# Side-chain replacements in a nanobody against a bacterial Ig-like domain

The target was a bacterial Ig-like domain-containing protein from Bacilli: MTVKESSISTTGLTVIFENNSDEQGVYSEDFLLEEEVEGNWYEVPTIVDEYGFAEPGYELPPSKTEEFTVDWESLYGNLDSGNYRIIKSMANVREPGDYDDYYLAAQFTIE

The starting nanobody was: EVQLVESGGGLVQAGGSLRLSCVASGISARLLFVAWYRQPPGNERDWVATIGSGFIMYADSVKGRFTVSRDNAKNTLYLQMNSLEPEDTATYYCWDNYRQIWGQGTLVTVSS

Folding the sequences together gives this model.
């Protein structure tokens, strides 16, 4: 997963997914933001207590590339200047009860 | 820090139902992959169900009887347990896979 550099704003960005495996990928709207402070990563605080992600899963077929646009303004507001990363979860689902899960990270900077 | 707190456990007769809750609290209490586990008395923790990004999965032993869901607004996960059997007696734990943390557990006792 990488960040589309031209998409970076204080309220959102677009990520690019590449599935270089032979397995079906599944992702959703869920994400986390972390900020690097003095060489360590810390979760960015939310500005709301009550927020859920939409439940639909999106498919990422083998050898496909997909873009996904994230708007975090309602969750985090406008980000301050700093170094950040976005975390998204991905699953490879082969059949019911047969899956692997992993996390994707992409760094970006707010000037 | 994020903390997980399970609740809703108790004593129930076989064939009964319970609804467990797992509430995430903290400065950024967002959940990505969360699972329910259970530990029967004197045994290891066993996987029960996972709710992840765009999918839900169940252990074969609970399929059709247990339903996992989440409240989109409150960082809360639920485990609805129906048609309970004495073999379901265990301490039930919530697991946050990203942060690698457990809740403290809630005890479910199913009497015959």
């Amino acid at each position: 997963m990488t960040v589309k550099e031209s998409s970076i704003s204080t309220t959102g960005l677009t990520v690019i997914f590449e599935n270089n495996s032979d397995e079906q990928g599944v992702y959703s709207e869920d994400f986390l933001l972390e900020e690097e402070v003095e060489g360590n990563w810390y979760e960015v605080p939310t500005i709301v207590d009550e927020y859920g992600f939409a439940e639909p899963g999106y498919e990422l077929p083998p050898s496909k590339t997909e873009e996904f646009t994230v708007d975090w303004e309602s969750l985090y507001g406008n980000l301050d200047s700093g170094n950040y990363r976005i975390i998204k979860s991905m699953a490879n689902v082969r059949e019911p009860g047969d899956y692997d899960d992993y996390y994707l990270a992409a760094q970006f900077t707010i000037e | 820090e994020v903390q997980l707190v399970e609740s809703g456990g108790g004593l129930v007769q076989a064939g009964g139902s319970l609804r467990l809750s797992c509430v995430a609290s903290g400065i950024s209490a967002r959940l990505l992959f969360v699972a329910w586990y259970r530990q029967p008395p004197g045994n290891e923790r066993d996987w029960v169900a996972t709710i992840g990004s765009g999918f839900i999965m169940y252990a074969d032993s609970v399929k059709g009887r247990f339903t996992v869901s989440r409240d989109n607004a409150k960082n809360t996960l639920y485990l609805q347990m129906n048609s309970l059997e004495p073999e379901d007696t265990a301490t039930y734990y919530c697991w946050d896979n990203y942060r690698q943390i457990w809740g403290q557990g809630t005890l479910v006792t199913v009497s015959s």

The site combined aromatic and aliphatic target residues, including L32, F53, I87, Y99 and Y103, with the acids D30, E34, E43 and D101. Numbering is sequential along each chain, with no antibody scheme. All structures and binding effects here were computed, and none was tested experimentally.

Each mutant was made from, and compared with, the best design up to that point, called the working design.

## F55E and Y98R

The binder's F55, in CDR2, lay against target A91 and Y99. Its Y98, in CDR3, contacted target L32, I87 and Y103 and hydrogen-bonded to E34 and Y103. The prediction for this pair was reduced binding. No reliable pose emerged; exchanging two rings for charges may have cost too much nonpolar contact.

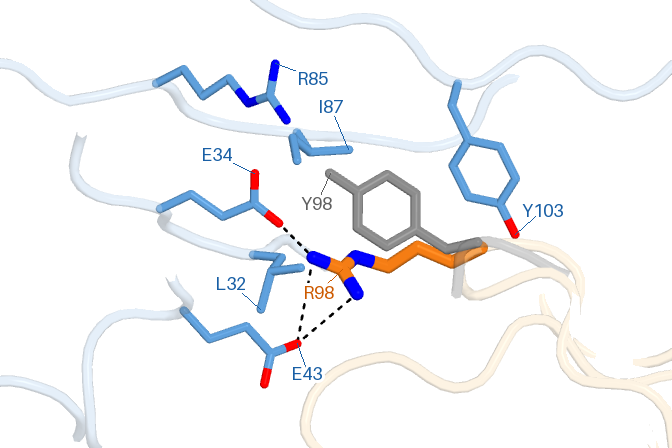
Y98R near target L32, E34, I87 and Y103, with the old side chain gray, the new one orange and target residues blue. Throughout, dashed lines are the polar contacts of just the one model drawn; the text counts only contacts that most of the models share.

## F55Y and N97I

Binder F55 gained a hydroxyl, while isoleucine replaced N97, which hydrogen-bonded to target D101 and Y103. With both made, the binder was expected to grip more loosely. Its placement was uncertain, though isoleucine cannot supply those side-chain hydrogen bonds.

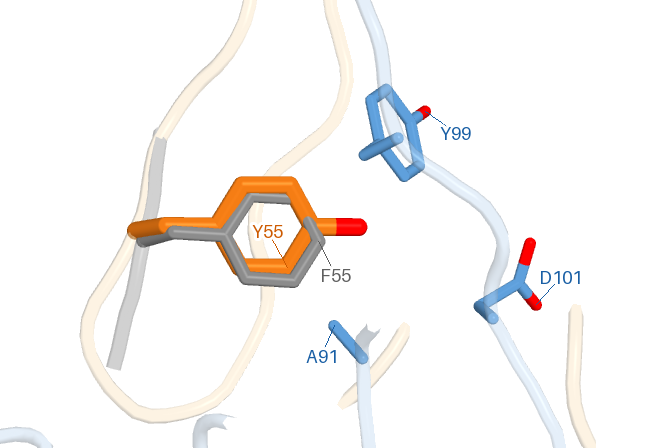
F55Y, overlaid on the earlier pose, with target A91, Y99 and D101.

## L32N and Y98L

The binder's L32, in CDR1, nestled against target D30, F31, L32 and Y103, the last two shared with binder Y98. This mutant was modeled to bind about as tightly as the working design, and was not kept. N32 hydrogen-bonded to target S28, while L98 met target D30, F31, I87 and K88. The new contacts may have offset those lost.

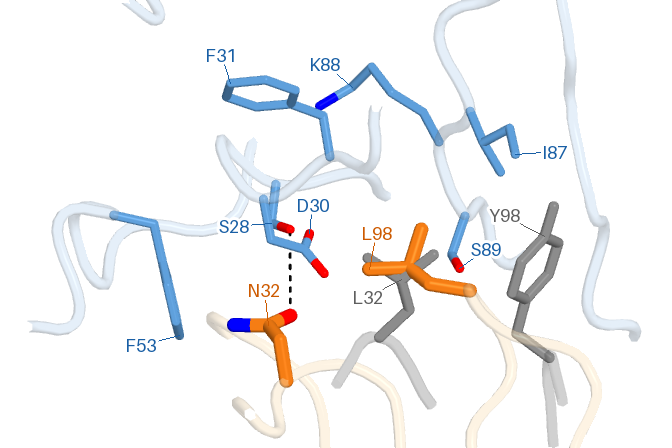
L32N and Y98L with target S28, D30, F31, I87 and K88.

## L31D and S53Q

Binder L31 only grazed target D30, and binder S53 hydrogen-bonded to target S89. Predicted affinity fell below the working design's. The model found no dependable arrangement, perhaps because aspartate faced another acid or glutamine was too long.

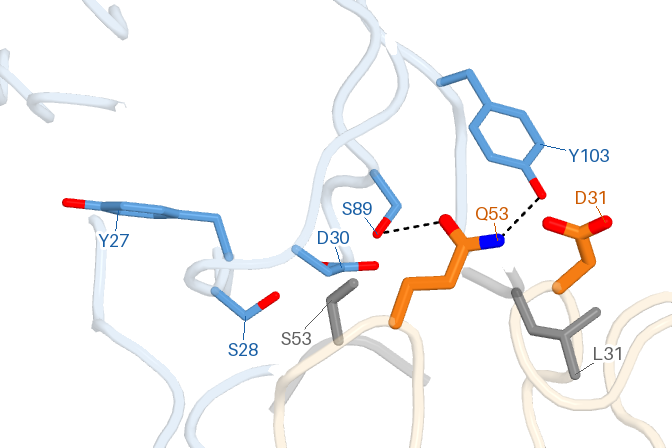
L31D and S53Q with target S28, D30 and S89.

## L32H

Histidine alone replaced the binder leucine lying against target F31, L32 and Y103. The computed verdict was weaker binding, with no settled pose. A polar ring may fit this largely nonpolar patch poorly.

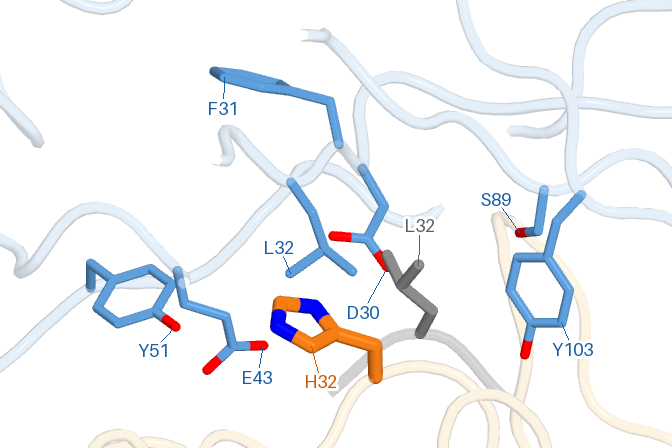
L32H with target D30, F31, L32 and Y103.

## L32N

Asparagine replaced the same leucine, this time with binder Y98 intact. The binder was predicted to hold on more loosely and could not be placed reliably. Y98L had therefore apparently compensated for this replacement in the earlier pair.

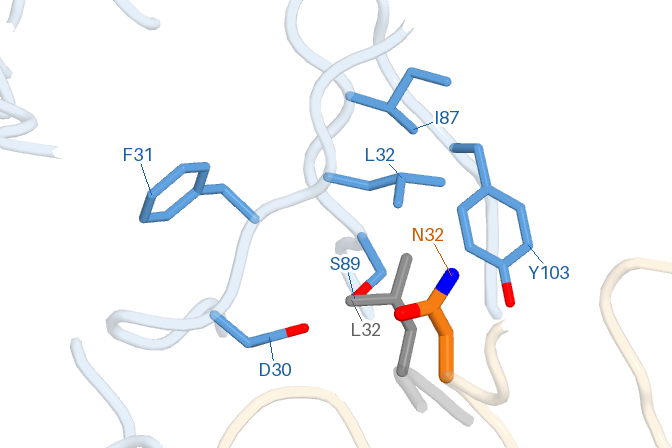
L32N with target F31, L32, I87 and Y103.

## L32V

Valine kept binder position 32 nonpolar but shortened its reach toward target F31 and L32. This mutant was modeled to bind less tightly, again without a clear pose. The three single replacements suggested that leucine's shape mattered as well as its hydrophobicity.

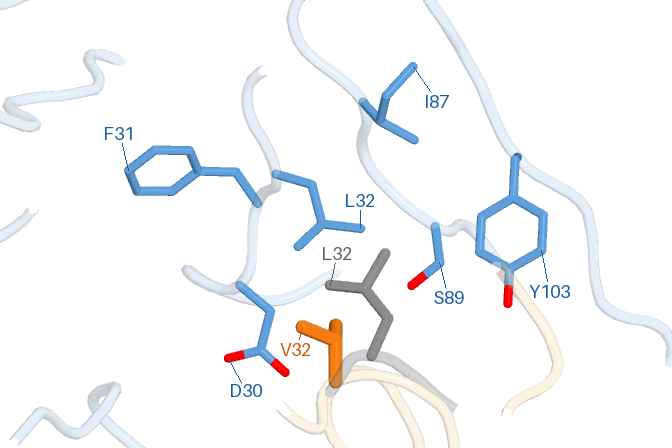
L32V with target D30, F31, L32 and Y103.

## F33M and Y98D

Binder F33 rested on target S89, D101 and Y103, and Y98 hydrogen-bonded to target E34. Expected affinity dropped, and the complex was poorly defined. Both rings were gone, and aspartate may have been repelled by E34.

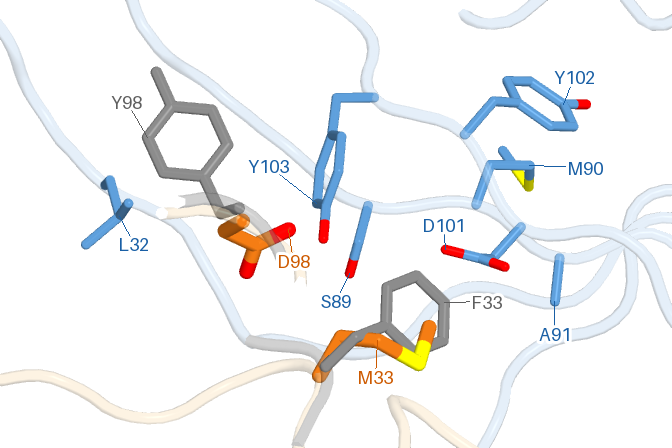
F33M and Y98D, overlaid on the earlier pose, with target L32, S89, D101 and Y103.

## S28Y and G54N

Binder S28 hydrogen-bonded to target E43 and the V44 backbone; binder G54 brushed target V26, S28, E55 and G57. The prediction was a loss of binding. No convincing pose resulted, and either larger residue could have crowded the interface.

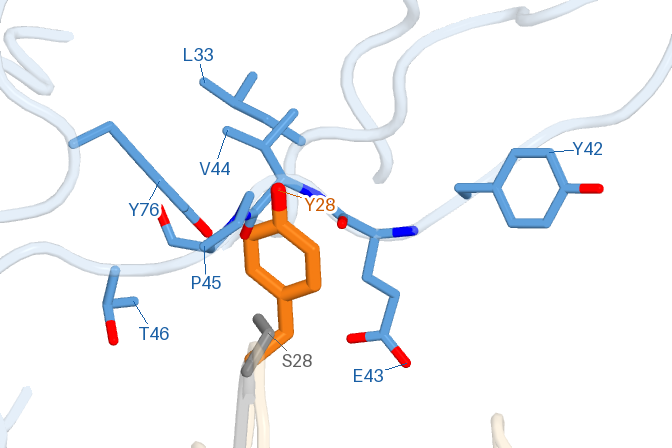
S28Y, overlaid on the earlier pose, with target E43, V44 and P45.

## F33K and S53V

Lysine replaced the binder ring beside target D101, and valine replaced the serine bonded to target S89. The binder was now expected to grip more tightly, and this became the working design.

K33 formed a salt bridge with target D101, while V53 fitted against target Y27, S28, S89 and M90. Binder I27 gained a backbone hydrogen bond to target T46, although binder T50 lost target Y99. Charge pairing and broader packing were both plausible contributors, but neither replacement was tested alone.

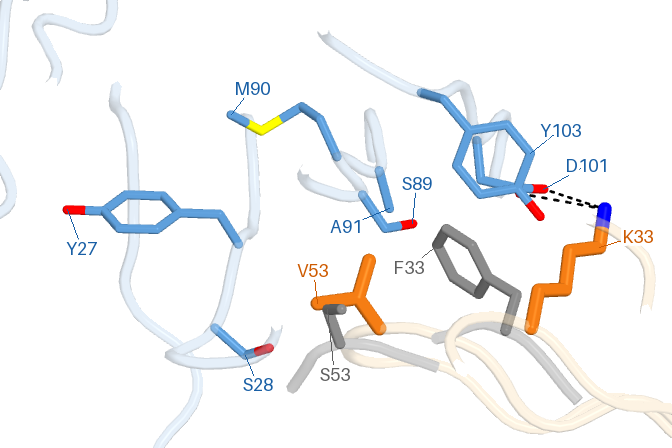
F33K and S53V with target Y27, S28, S89, M90 and D101.

## G54S and Y98L

Binder G54 now lay just within reach of target V26 and Y99, while Y98 still bonded to target E34. This mutant was predicted to bind far less tightly, and its position was unresolved. Leucine had been tolerated beside N32, so the cause could have been the lost glycine or leucine's different surroundings.

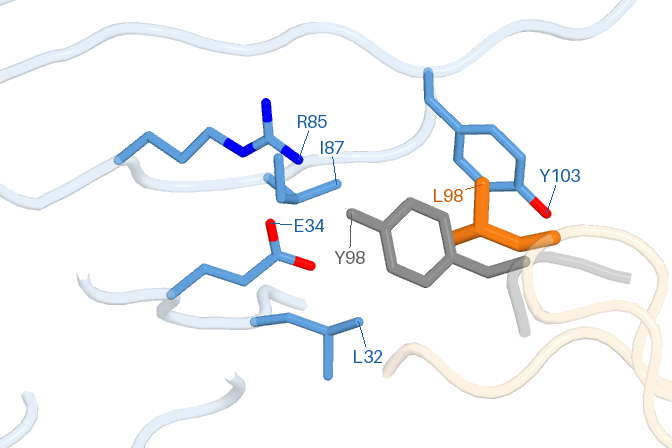
Y98L, overlaid on the earlier pose, with target L32, E34, I87 and Y103.

## V53G and G54Q

These replacements removed the binder valine lying on target Y27 and M90 and enlarged the neighboring glycine. Modeled affinity sank far below the working design's. With no trustworthy pose, lost packing and a strained CDR2 turn both remained possible.

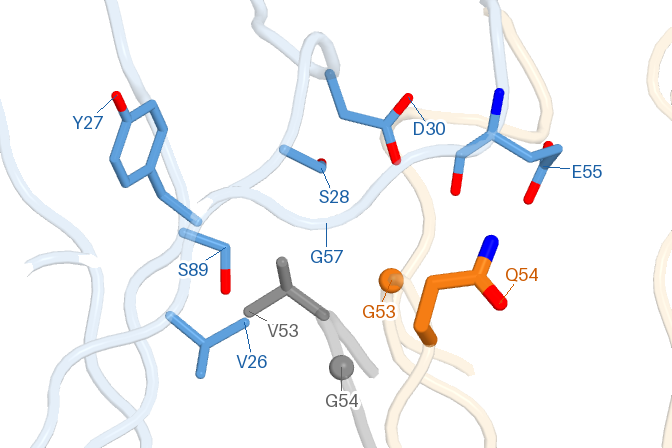
V53G and G54Q, overlaid on the earlier pose, with target V26, Y27, S28 and S89.

## G54P and R99Q

Proline replaced the lightly contacting binder G54, and glutamine replaced R99, which formed a salt bridge with target E43. The computed result was sharply reduced binding, without a credible pose. Glutamine removed the charge, and proline may have distorted the loop. Every mutant lacking G54 had fared worse, though each carried a second replacement.

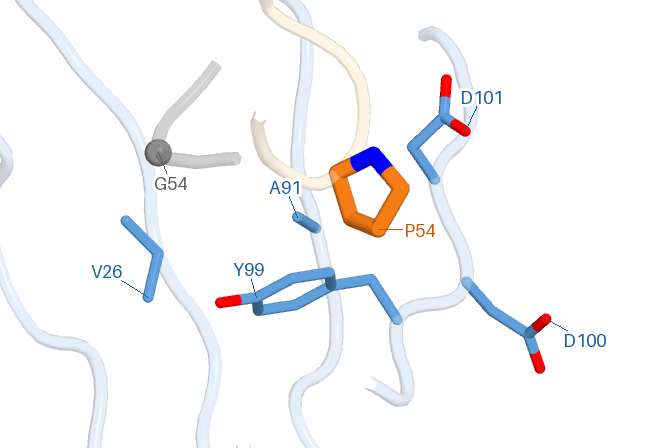
G54P, overlaid on the earlier pose, with target V26, A91 and Y99.

## V53S and Y98L

Binder V53, against target Y27, S28, S89 and M90, reverted to serine, and Y98 gave up the hydroxyl facing target E34. The grip was predicted to loosen.

The pose shifted. S53 bonded to target S89 again, and L98 moved to target D101, Y102 and Y103. Binder I27 lost target P45 and T46, and binder R30 its bond to the target F31 backbone. Tyrosine may have helped hold the binder in register.

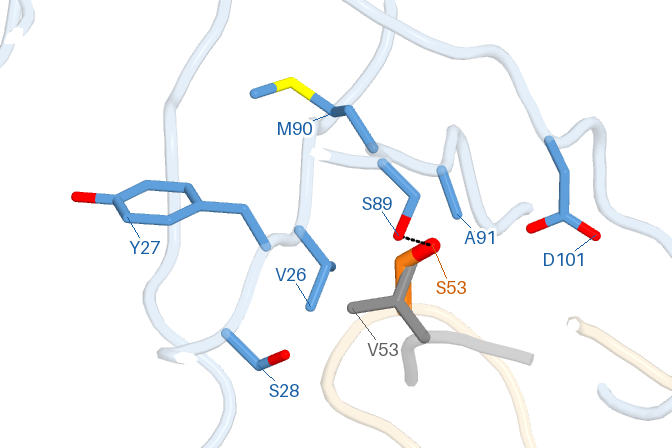
V53S with target Y27, S28, S89 and M90.

## N97D

Binder N97 now touched and hydrogen-bonded to target Y103. The aspartate mutant was modeled to bind more tightly and became the working design. D97 kept that bond and added no contact, so the contacts did not explain the gain. A carboxylate may simply accept the hydrogen bond more strongly.

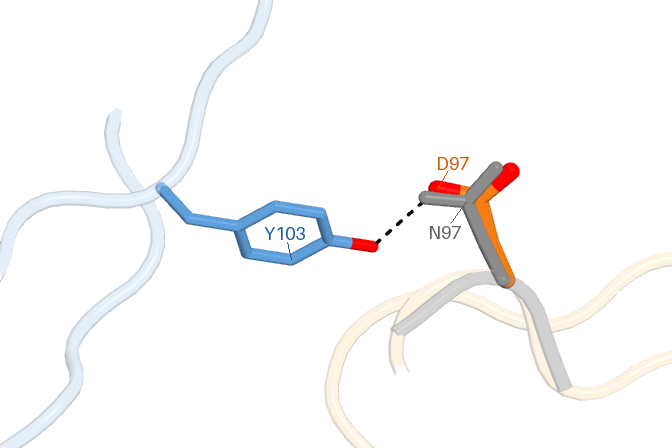
N97D with target Y103.

## R30N and L32Y

Binder R30 formed a salt bridge with target D30, hydrogen-bonded to Y51 and the F31 backbone, and lay along target L32 and F53. Binder L32 touched target D30, L32 and Y103. Predicted affinity fell steeply, and no pose was well supported. Asparagine lacked arginine's reach, and tyrosine may have been too bulky.

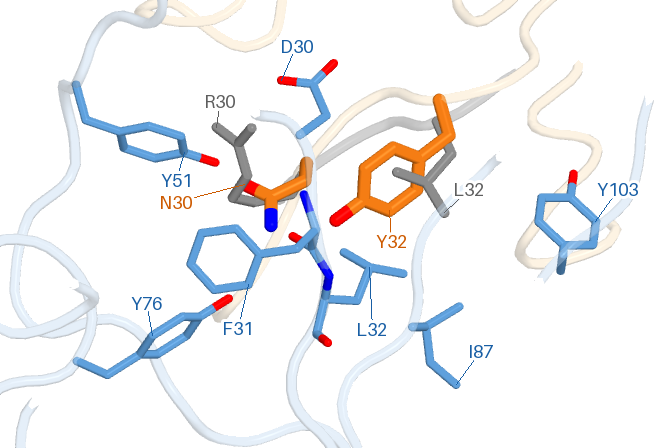
R30N and L32Y, overlaid on the earlier pose, with target D30, F31, L32, Y51 and Y103.

## R30I and V53S

Isoleucine replaced the binder arginine paired with target D30, and serine replaced V53, whose contacts now extended to target A91. The prediction was enhanced binding, and both were kept.

I30 settled among target L32, T46, F53, L75 and Y76, a mostly hydrophobic cluster suited to a branched aliphatic side chain. S53 hydrogen-bonded to target D30, perhaps making up for the lost salt bridge. Neither replacement could be credited separately.

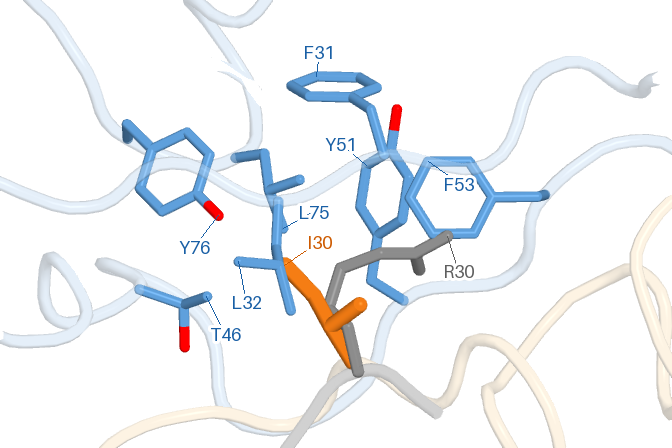
R30I with target L32, T46, F53, L75 and Y76.

## R30I, F33K and N97D together

The best design carried these three replacements, with position 53 back at serine: EVQLVESGGGLVQAGGSLRLSCVASGISAILLKVAWYRQPPGNERDWVATIGSGFIMYADSVKGRFTVSRDNAKNTLYLQMNSLEPEDTATYYCWDDYRQIWGQGTLVTVSS

It was predicted to bind far better than the starting nanobody, although the modeled interface was only moderately confident.

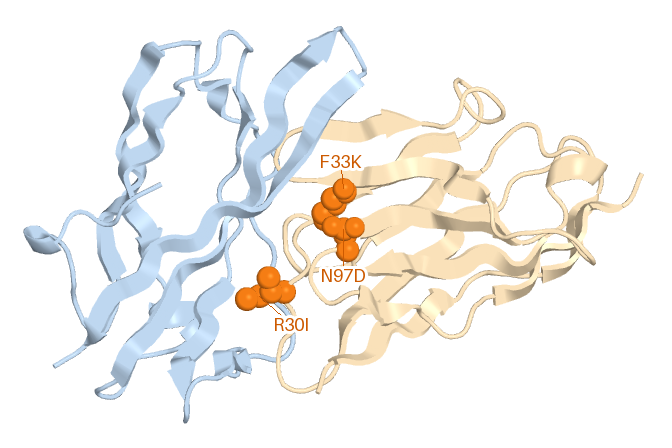
The final complex, with the target pale blue, the binder pale orange and side chains differing from the start as orange spheres.

For this target, the predictions favored aliphatic packing from CDR1: isoleucine at binder position 30 against target L32, F53, L75 and Y76, and leucine at 32 against target F31, L32 and Y103. Around that core, the best model paired binder K33 with target D101, R99 with E43 and D97 with Y103. It used binder serines 28 and 53 to hydrogen-bond to target E43 and D30, and kept binder F55 on target A91 and Y99, and Y98 on I87, Y103 and E34. Of these side chains, only L32 and D97 were supported by single replacements.

The clearest things to avoid, by prediction, were histidine, asparagine or valine alone at binder position 32. Paired replacements also argued, less directly, against replacing G54 or F55 and against putting a charge at 98.